# Fitting two helices to adenosylcobinamide kinase

A phenylalanine sits on a loop of adenosylcobinamide kinase from Desulfovibrio, offering its aromatic ring to a binder. The site around it combines further loops with a helical surface of mixed polar and nonpolar residues. Our starting design is a 63-residue minibinder that meets this site with two helices. All structures and changes in binding described here come from a computational model that judges predicted interfaces, and none is measured.

Target sequence: MGSDITLFVGGASSGKSRLAEACAERLASSRLYIATMRPMDAEAELRVARHRARRGAGWQTVEAGAQLRASLEACPEAGVLLLDSLGSWISGMLCQVYAPDKDIQDSFPASPAQLDQCEEDVQQELEAFFAALPALTRPLVVVSEEAGLGLVPADPLSRRFRDILGRSNQRLAACANRVQLVSCGLALRLK

Starting binder sequence: MSEEEKRFQKMEKKGMKRFKKYAKKYLKENKGSEKAIRRVRYDLQIFLMLFFNLENSFSSSRR

The predicted pose of the binder on its target:
């Protein structure tokens, strides 16, 4: 059981991704960035390109698919994995509930049953991901979002995201060796 | 229950209603293509993330 897991959690523009990247750079010279958000607009594409350019040599990038666990096995030559971010993966999976098909033109907001099925699918993939962590032989750095400090949303999709993310962060923190809360570009050690 | 909480939920409902109108119009203009569906899911994801990031506006968050 040689797992080495570091969690960086914070809000928007906290600096959490930058600190996590620096952490991964200290751990290995060959590094895998597991991207959980695929840009779909020109502004986001530009930001991603700048981010990749700043990372430079020694980094490879893969996009996480629906099977989050599979990304842990990618790029076997990389000495460290950086998952950025768990929250973006969860939100992306939940937004698959928006599925306009020929029989249901307006599947938004999704019915309670559709949300339940989508959440079950997300939880199944999270279970597979967490189950794989004890056998992981490479250090893993995870970036995640803190979404529980504000008002509770009324929208069912937003509530599910908040709850799933919070519970997943608790699970990750329980198995992590180090947990850092990031604000103002600075890390406060929680574990 | 609180007036602040009620106001937040009203703003959330208005935002989601506007997003729904946008999504229907966008998909119609793009004939429901697979790329357009992926774009709407992406935009929905951004919308959700903004709700939670914007809730910490007192901490100097930016877009």
């Amino acid at each position: 059981m040689g797992s080495d897991i570091t969690l960086f959690v914070g809000g928007a523009s906290s600096g959490k991704s930058r600190l996590a990247e620096a952490c991964a750079e200290r751990l290995a010279s060959s590094r895998l960035y597991i991207a959980t958000m695929r840009p779909m607009d020109a502004e986001a594409e530009l930001r991603v390109a700048r981010h990749r350019a700043r990372r430079g040599a020694g980094w490879q990038t893969v996009e996480a698919g629906a099977q989050l666990r599979a990304s842990l096995e990618a790029c076997p030559e990389a000495g460290v994995l950086l998952l950025d971010s768990l929250g973006s993966w969860i939100s992306g999976m939940l937004c698959q509930v928006y599925a306009p098909d020929k029989d249901i033109q307006d599947s938004f907001p999704a019915s309670p049953a559709q949300l339940d099925q989508c959440e079950e699918d997300v939880q199944q993939e999270l279970e597979a991901f967490f189950a794989a962590l004890p056998a992981l032989t490479r250090p893993l750095v995870v970036v995640s979002e803190e979404a529980g400090l504000g008002l509770v949303p009324a929208d069912p999709l937003s509530r599910r995201f908040r709850d799933i993310l919070g519970r997943s962060n608790q699970r990750l923190a329980a198995c992590a060796n180090r947990v850092q809360l990031v604000s103002c570009g600075l890390a406060l050690r929680l574990k | 229950m609180s007036e602040e909480e009620k106001r937040f939920q009203k703003m959330e409902k208005k935002g989601m209603k506007r997003f729904k109108k946008y999504a229907k119009k966008y998909l119609k203009e793009n004939k429901g293509s697979e790329k357009a569906i992926r774009r709407v899911r992406y935009d929905l994801q951004i919308f959700l993330m903004l709700f939670f990031n914007l809730e910490n506006s007192f901490s100097s968050s930016r877009r």

Each design alters the parent, meaning the best binder so far, and is compared with it. Changes always refer to binder residues.

## Around the target's Phe108 and Ser91

What happens when F19N+R38L+L44V+I46H alters both helices at once? Predicted affinity decreases sharply, and the model cannot place the binder reliably. In the parent, binder Phe19 touches target Phe108, binder Leu44 lies against target Cys95, Phe108 and Leu157, and binder Ile46 meets target Met37. The binder's Arg38 sits near the target's own Arg38. Making these nonpolar contacts smaller or more polar plausibly outweighs any relief of charge repulsion, but no single change can be blamed. The parent stays.

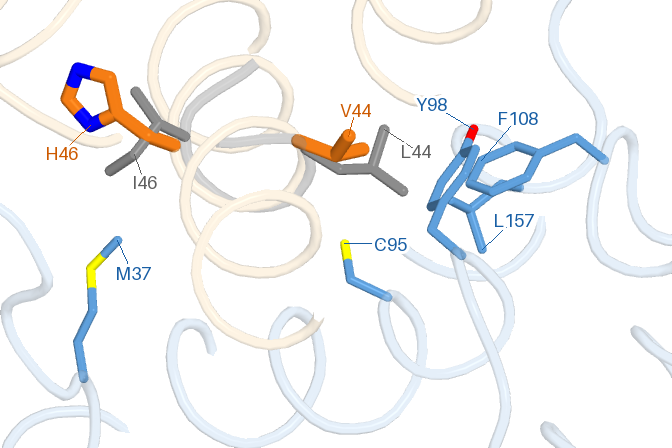
L44V and I46H near target Met37, Cys95, Phe108 and Leu157, with old side chains in gray, new ones in orange and target residues in blue. The close-ups each come from a single predicted structure, whose polar contacts are dashed; some don't hold up in repeat predictions, and the text doesn't count them.

How does K20E, a charge reversal on the first helix, fare? By the model, this design is much less likely to bind, and it is dropped. Binder Lys20 rests against target Phe108 and Pro109. Lysine's long carbon chain suits such neighbors, whereas glutamate is shorter and may bring a negative charge too close to target Asp106. With no dependable pose for the new design, this remains an inference.

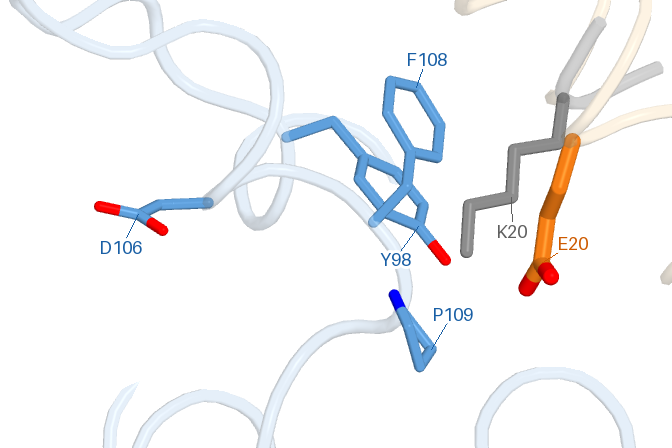
K20E with target Tyr98, Asp106, Phe108 and Pro109.

What does Q45H, exchanging an amide for a ring on the second helix, do? Predicted affinity decreases. Binder Gln45 fits against target Met37, Ser91 and Gly92, and hydrogen-bonds to Ser91 and the backbone of Ser88. Histidine still touches Met37 and bonds to both serines, though it no longer reaches Gly92 or bonds to the Ser88 backbone. Its rigid ring may suit this polar spot less well than a flexible amide, and glutamine stays.

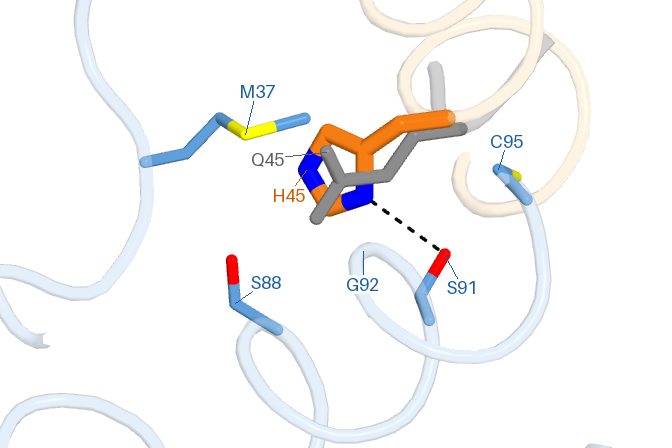
Q45H with target Met37, Ser88, Ser91, Gly92 and Cys95.

And L44I, which only moves a branch in the side chain? The result is a large decrease in predicted affinity, with no trustworthy placement of the binder, so the change is discarded. Isoleucine is as hydrophobic as leucine but branches right beside the backbone. That shape may not fit the space that binder Leu44 fills among target Cys95, Phe108 and Leu157. The valine tried here earlier branches the same way, although it came with other changes.

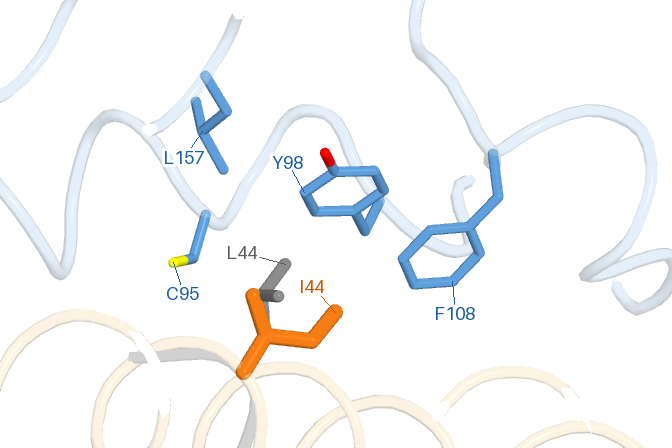
L44I with target Cys95, Tyr98, Phe108 and Leu157.

## The loops bearing the target's Leu151 and Tyr98

Near the start of the first helix, what comes of F8L? The design is less likely to bind, by the model. Binder Phe8 spans target Leu151, Val152 and Pro153, while leucine reaches only Leu151. Elsewhere, binder Phe51 gains contact with target Pro153, and binder Glu12 draws away from the like-charged target Asp155. The ring's broad surface probably covers this nonpolar stretch better, and phenylalanine is retained.

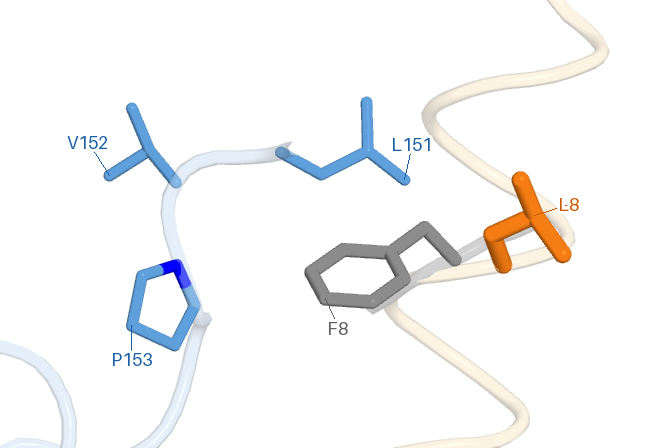
F8L with target Leu151, Val152 and Pro153.

How does the second helix respond to R41N? Predicted affinity decreases, so the parent stands. Binder Arg41 lies along target Gln96 and Tyr98, hydrogen-bonding to Gln96 and to the Tyr98 backbone. Asparagine touches both, as well as target Cys95, but forms neither bond, perhaps because it is too short. Binder Tyr42 also loses its hydrogen bond to target Asp41, while binder Leu27 and Arg39 lose packing against target Tyr98 and Met40, respectively.

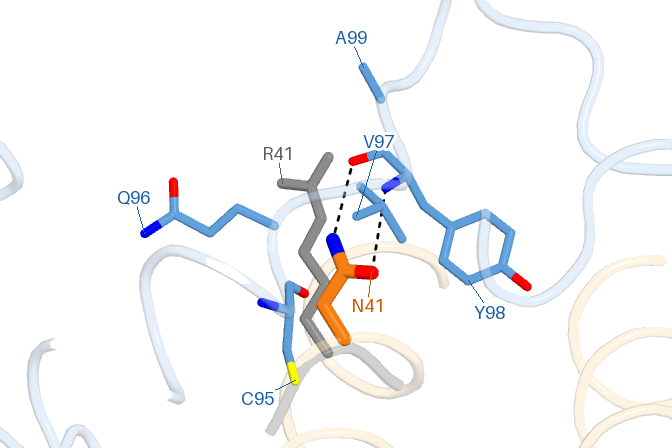
R41N with target Cys95, Gln96, Val97, Tyr98 and Ala99.

What about R41Q, the same amide on a chain one carbon longer? Predicted affinity is essentially unchanged. Binder Gln41 touches target Cys95, Gln96 and Tyr98, and it hydrogen-bonds to the backbones of the latter two. Together, these variants suggest that the position needs a donor with enough reach more than it needs a positive charge. With nothing gained, arginine remains.

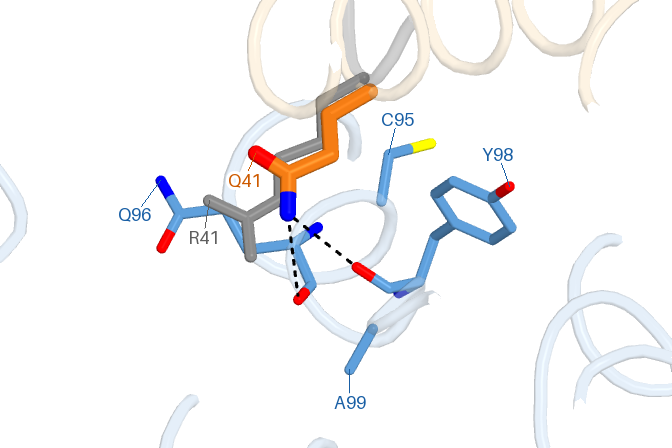
R41Q with target Cys95, Gln96, Tyr98 and Ala99.

## Along the binder's second helix

What follows from the charge reversal R38E? Predicted affinity increases, and this design becomes the parent. The binder's Arg38 sits close to the target's Arg38, pairing two positive charges. Glutamate only grazes target Arg38 and Met40, so relief of repulsion is a likelier explanation than a tight salt bridge. The gain comes even though binder Arg62 now approaches target Arg47, another like-charged pairing.

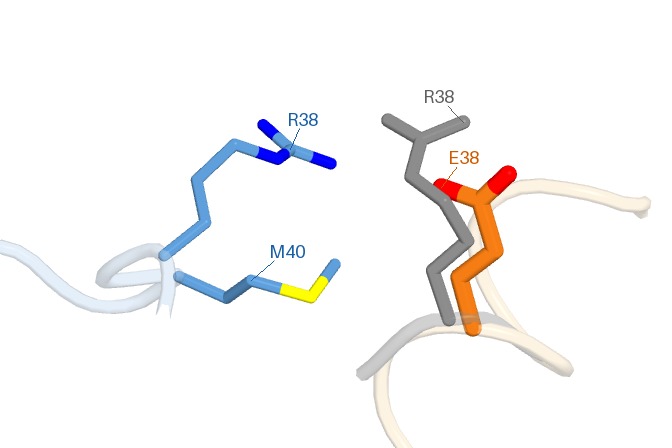
R38E with target Arg38 and Met40.

Farther along the helix, how does N53E do? By the model, it is more likely to bind, and the change joins R38E in the parent. Binder Asn53 hardly reaches target Ala12, whereas the longer glutamate rests against it. Other contacts shift too. Binder Gln9 gains a hydrogen bond to the target's Val152 backbone, and binder Leu48 and Met49 meet target Leu157 and Glu145, respectively. Binder Phe52 leaves target Pro153 and Ser158, and binder Leu54 leaves Glu145. The benefit may lie in this resettling as much as in the alanine contact.

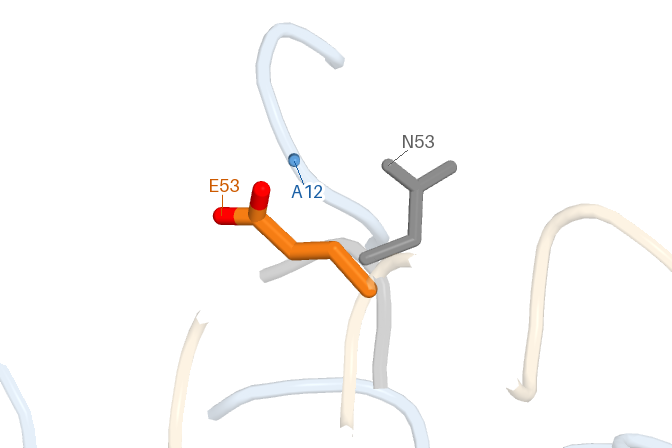
N53E with target Ala12.

Where does the combination R41M+L48M+M49Y+S59N lead? Predicted affinity falls steeply, the binder's position becomes uncertain, and none of the changes is kept. Methionine cannot supply the hydrogen bonds that binder Arg41 makes to the target's Gln96 and Tyr98 backbones. Binder Leu48 and Met49 both touch target Ser91 and Phe161, where a bulky tyrosine could crowd the fit, and binder Ser59 touches target Leu149. Any of the four changes may contribute.

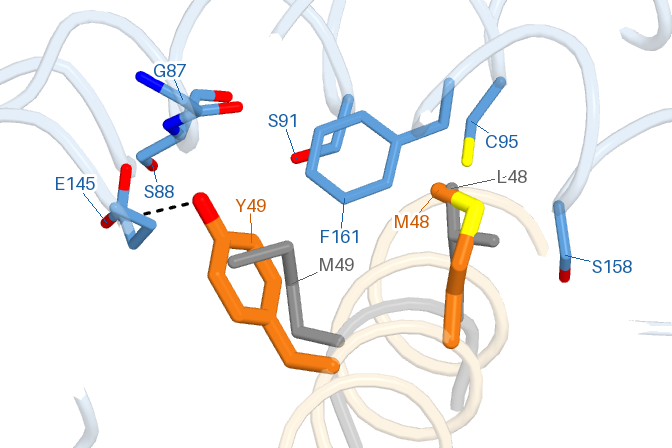
M49Y and L48M near target Ser88, Ser91, Cys95, Glu145, Ser158 and Phe161.

What is the effect of M16K+K20R+Y42S+Q45L, spread over both helices? The model finds this design far less likely to bind and gives it no convincing pose. In the parent, binder Met16 and Lys20 touch target Phe108, and Lys20 bonds to the target's Gln105 backbone. Binder Tyr42 covers target Pro39, Met40 and Asp41 and bonds to Asp41, a reach that serine lacks. Leucine at binder position 45 cannot replace glutamine's bonds to target Ser88 and Ser91. These possible costs cannot be separated, and the parent is kept.

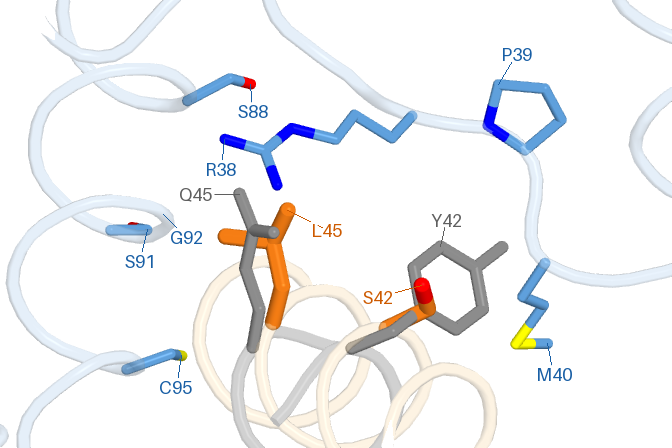
Q45L and Y42S near target Arg38, Pro39, Met40, Ser88, Ser91 and Gly92.

## From the target's Met40 across the site

What does removing a charge with R39Q do? Predicted affinity stays about level. Like binder Arg39, glutamine lies against target Met40 and hydrogen-bonds to its backbone, so the charge appears dispensable. The parent is left as it is.

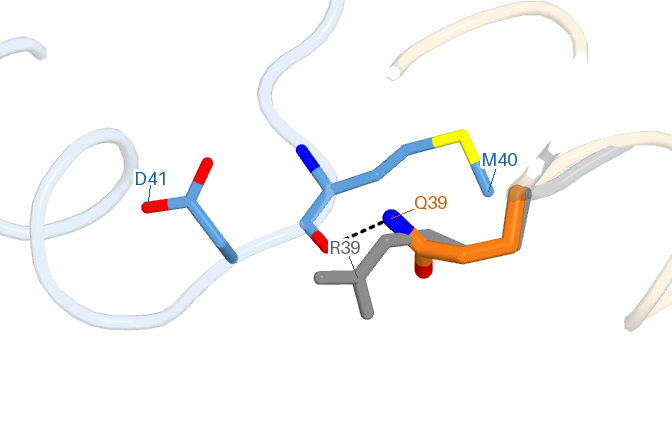
R39Q with target Met40 and Asp41.

And if that change comes with three near the binder's tail, as R39Q+E55S+N56I+F58I? Predicted affinity increases, and all four are carried forward. Binder Gln39 preserves the Met40 contacts. Binder Ser55 keeps the backbone-to-backbone hydrogen bond with target Leu151 and leans on that residue, where glutamate leaned on Pro153. Binder Ile56 gives up asparagine's bond to the target's Glu146 backbone and only brushes that loop, while binder Ile58 touches Leu151 as phenylalanine did.

Elsewhere, binder Glu5 gains packing and a backbone hydrogen bond at target Val152, binder Gln9 meets target Pro153, and binder Arg41 leaves target Cys95. Since R39Q alone is neutral, the tail changes probably matter, perhaps by letting this target loop settle against both helices. None can be credited individually.

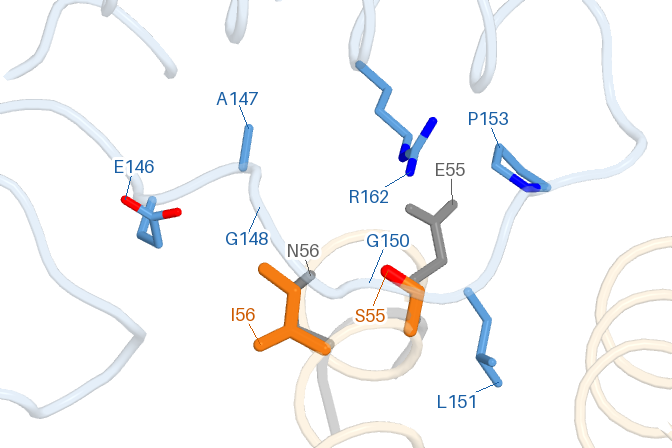
E55S and N56I near target Glu146, Ala147, Gly150, Leu151, Pro153 and Arg162.

Back on the first helix, what does L27V bring? By the model, the design is about as likely to bind as its parent, and it is not adopted. Valine touches target Tyr98 and Pro100 just as binder Leu27 does, while binder Ile37 and Arg41 pick up contacts with target Tyr98 and Cys95, respectively. This edge of the interface seems to tolerate a smaller, differently branched side chain.

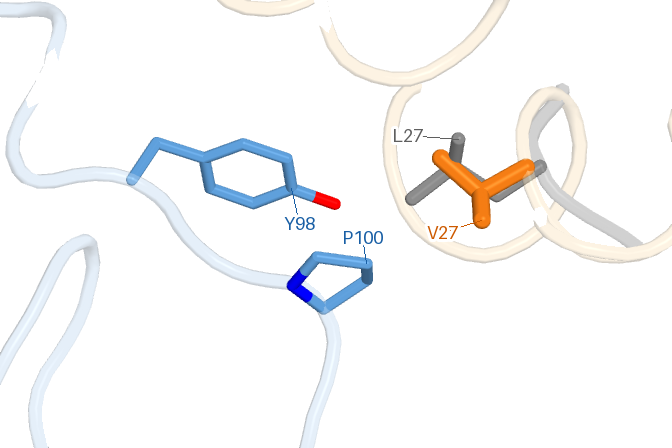
L27V with target Tyr98 and Pro100.

How does Q45H fare in the current parent? Predicted affinity decreases again, and glutamine stays. This time binder His45 keeps the contacts with target Met37, Ser91, Gly92 and Cys95 and the bonds to Ser91 and the Ser88 backbone. It even adds a bond to the Gly92 backbone, and binder Leu48 gains contact with target Cys95. The contacts alone do not explain the loss, though poorer geometry for the ring would fit both attempts.

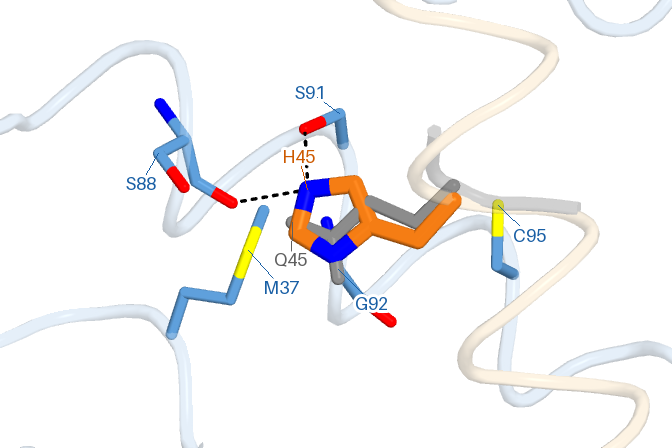
Q45H with target Met37, Ser88, Ser91, Gly92 and Cys95.

## What the site asks of a binder

The best design overall carries R38E+R39Q+N53E+E55S+N56I+F58I. Its predicted affinity is far higher than the starting design's, and the model is confident of its interface.

Final binder sequence: MSEEEKRFQKMEKKGMKRFKKYAKKYLKENKGSEKAIEQVRYDLQIFLMLFFELSISISSSRR

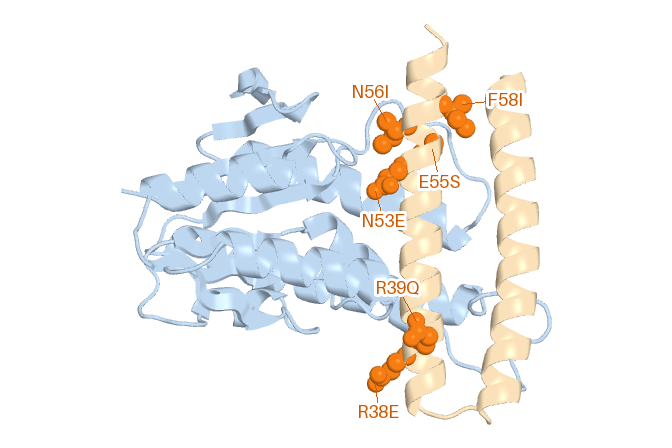
The whole final complex, with the target in pale blue, the binder in pale orange and side chains that differ from the start as orange spheres.

The predictions favor a nonpolar center with particular shapes. Binder Leu44 sits against target Cys95, Pro109 and Leu157, and is best kept as leucine. Binder Phe8 supplies a ring for target Leu151 and Pro153, and binder Lys20 joins Met16 and Phe19 around target Phe108. Binder Leu48, Met49 and Phe52 cover target Phe161, and binder Tyr42 covers the loop around target Met40, although none of these four is tested alone.

Among the binder's polar positions, the model prefers glutamine at 45 for target Ser88 and Ser91, and a long hydrogen-bond donor, arginine or glutamine, at 41. It favors glutamate at 38, near the target's arginine, and at 53, beside target Ala12. Binder Ser55, Ile56 and Ile58 are supported only as a group, while position 39 accepts arginine or glutamine and position 27 leucine or valine.

The predictions argue against glutamate at binder position 20, isoleucine at 44, histidine at 45, leucine at 8, a short amide at 41, and a positive charge facing the target's Arg38.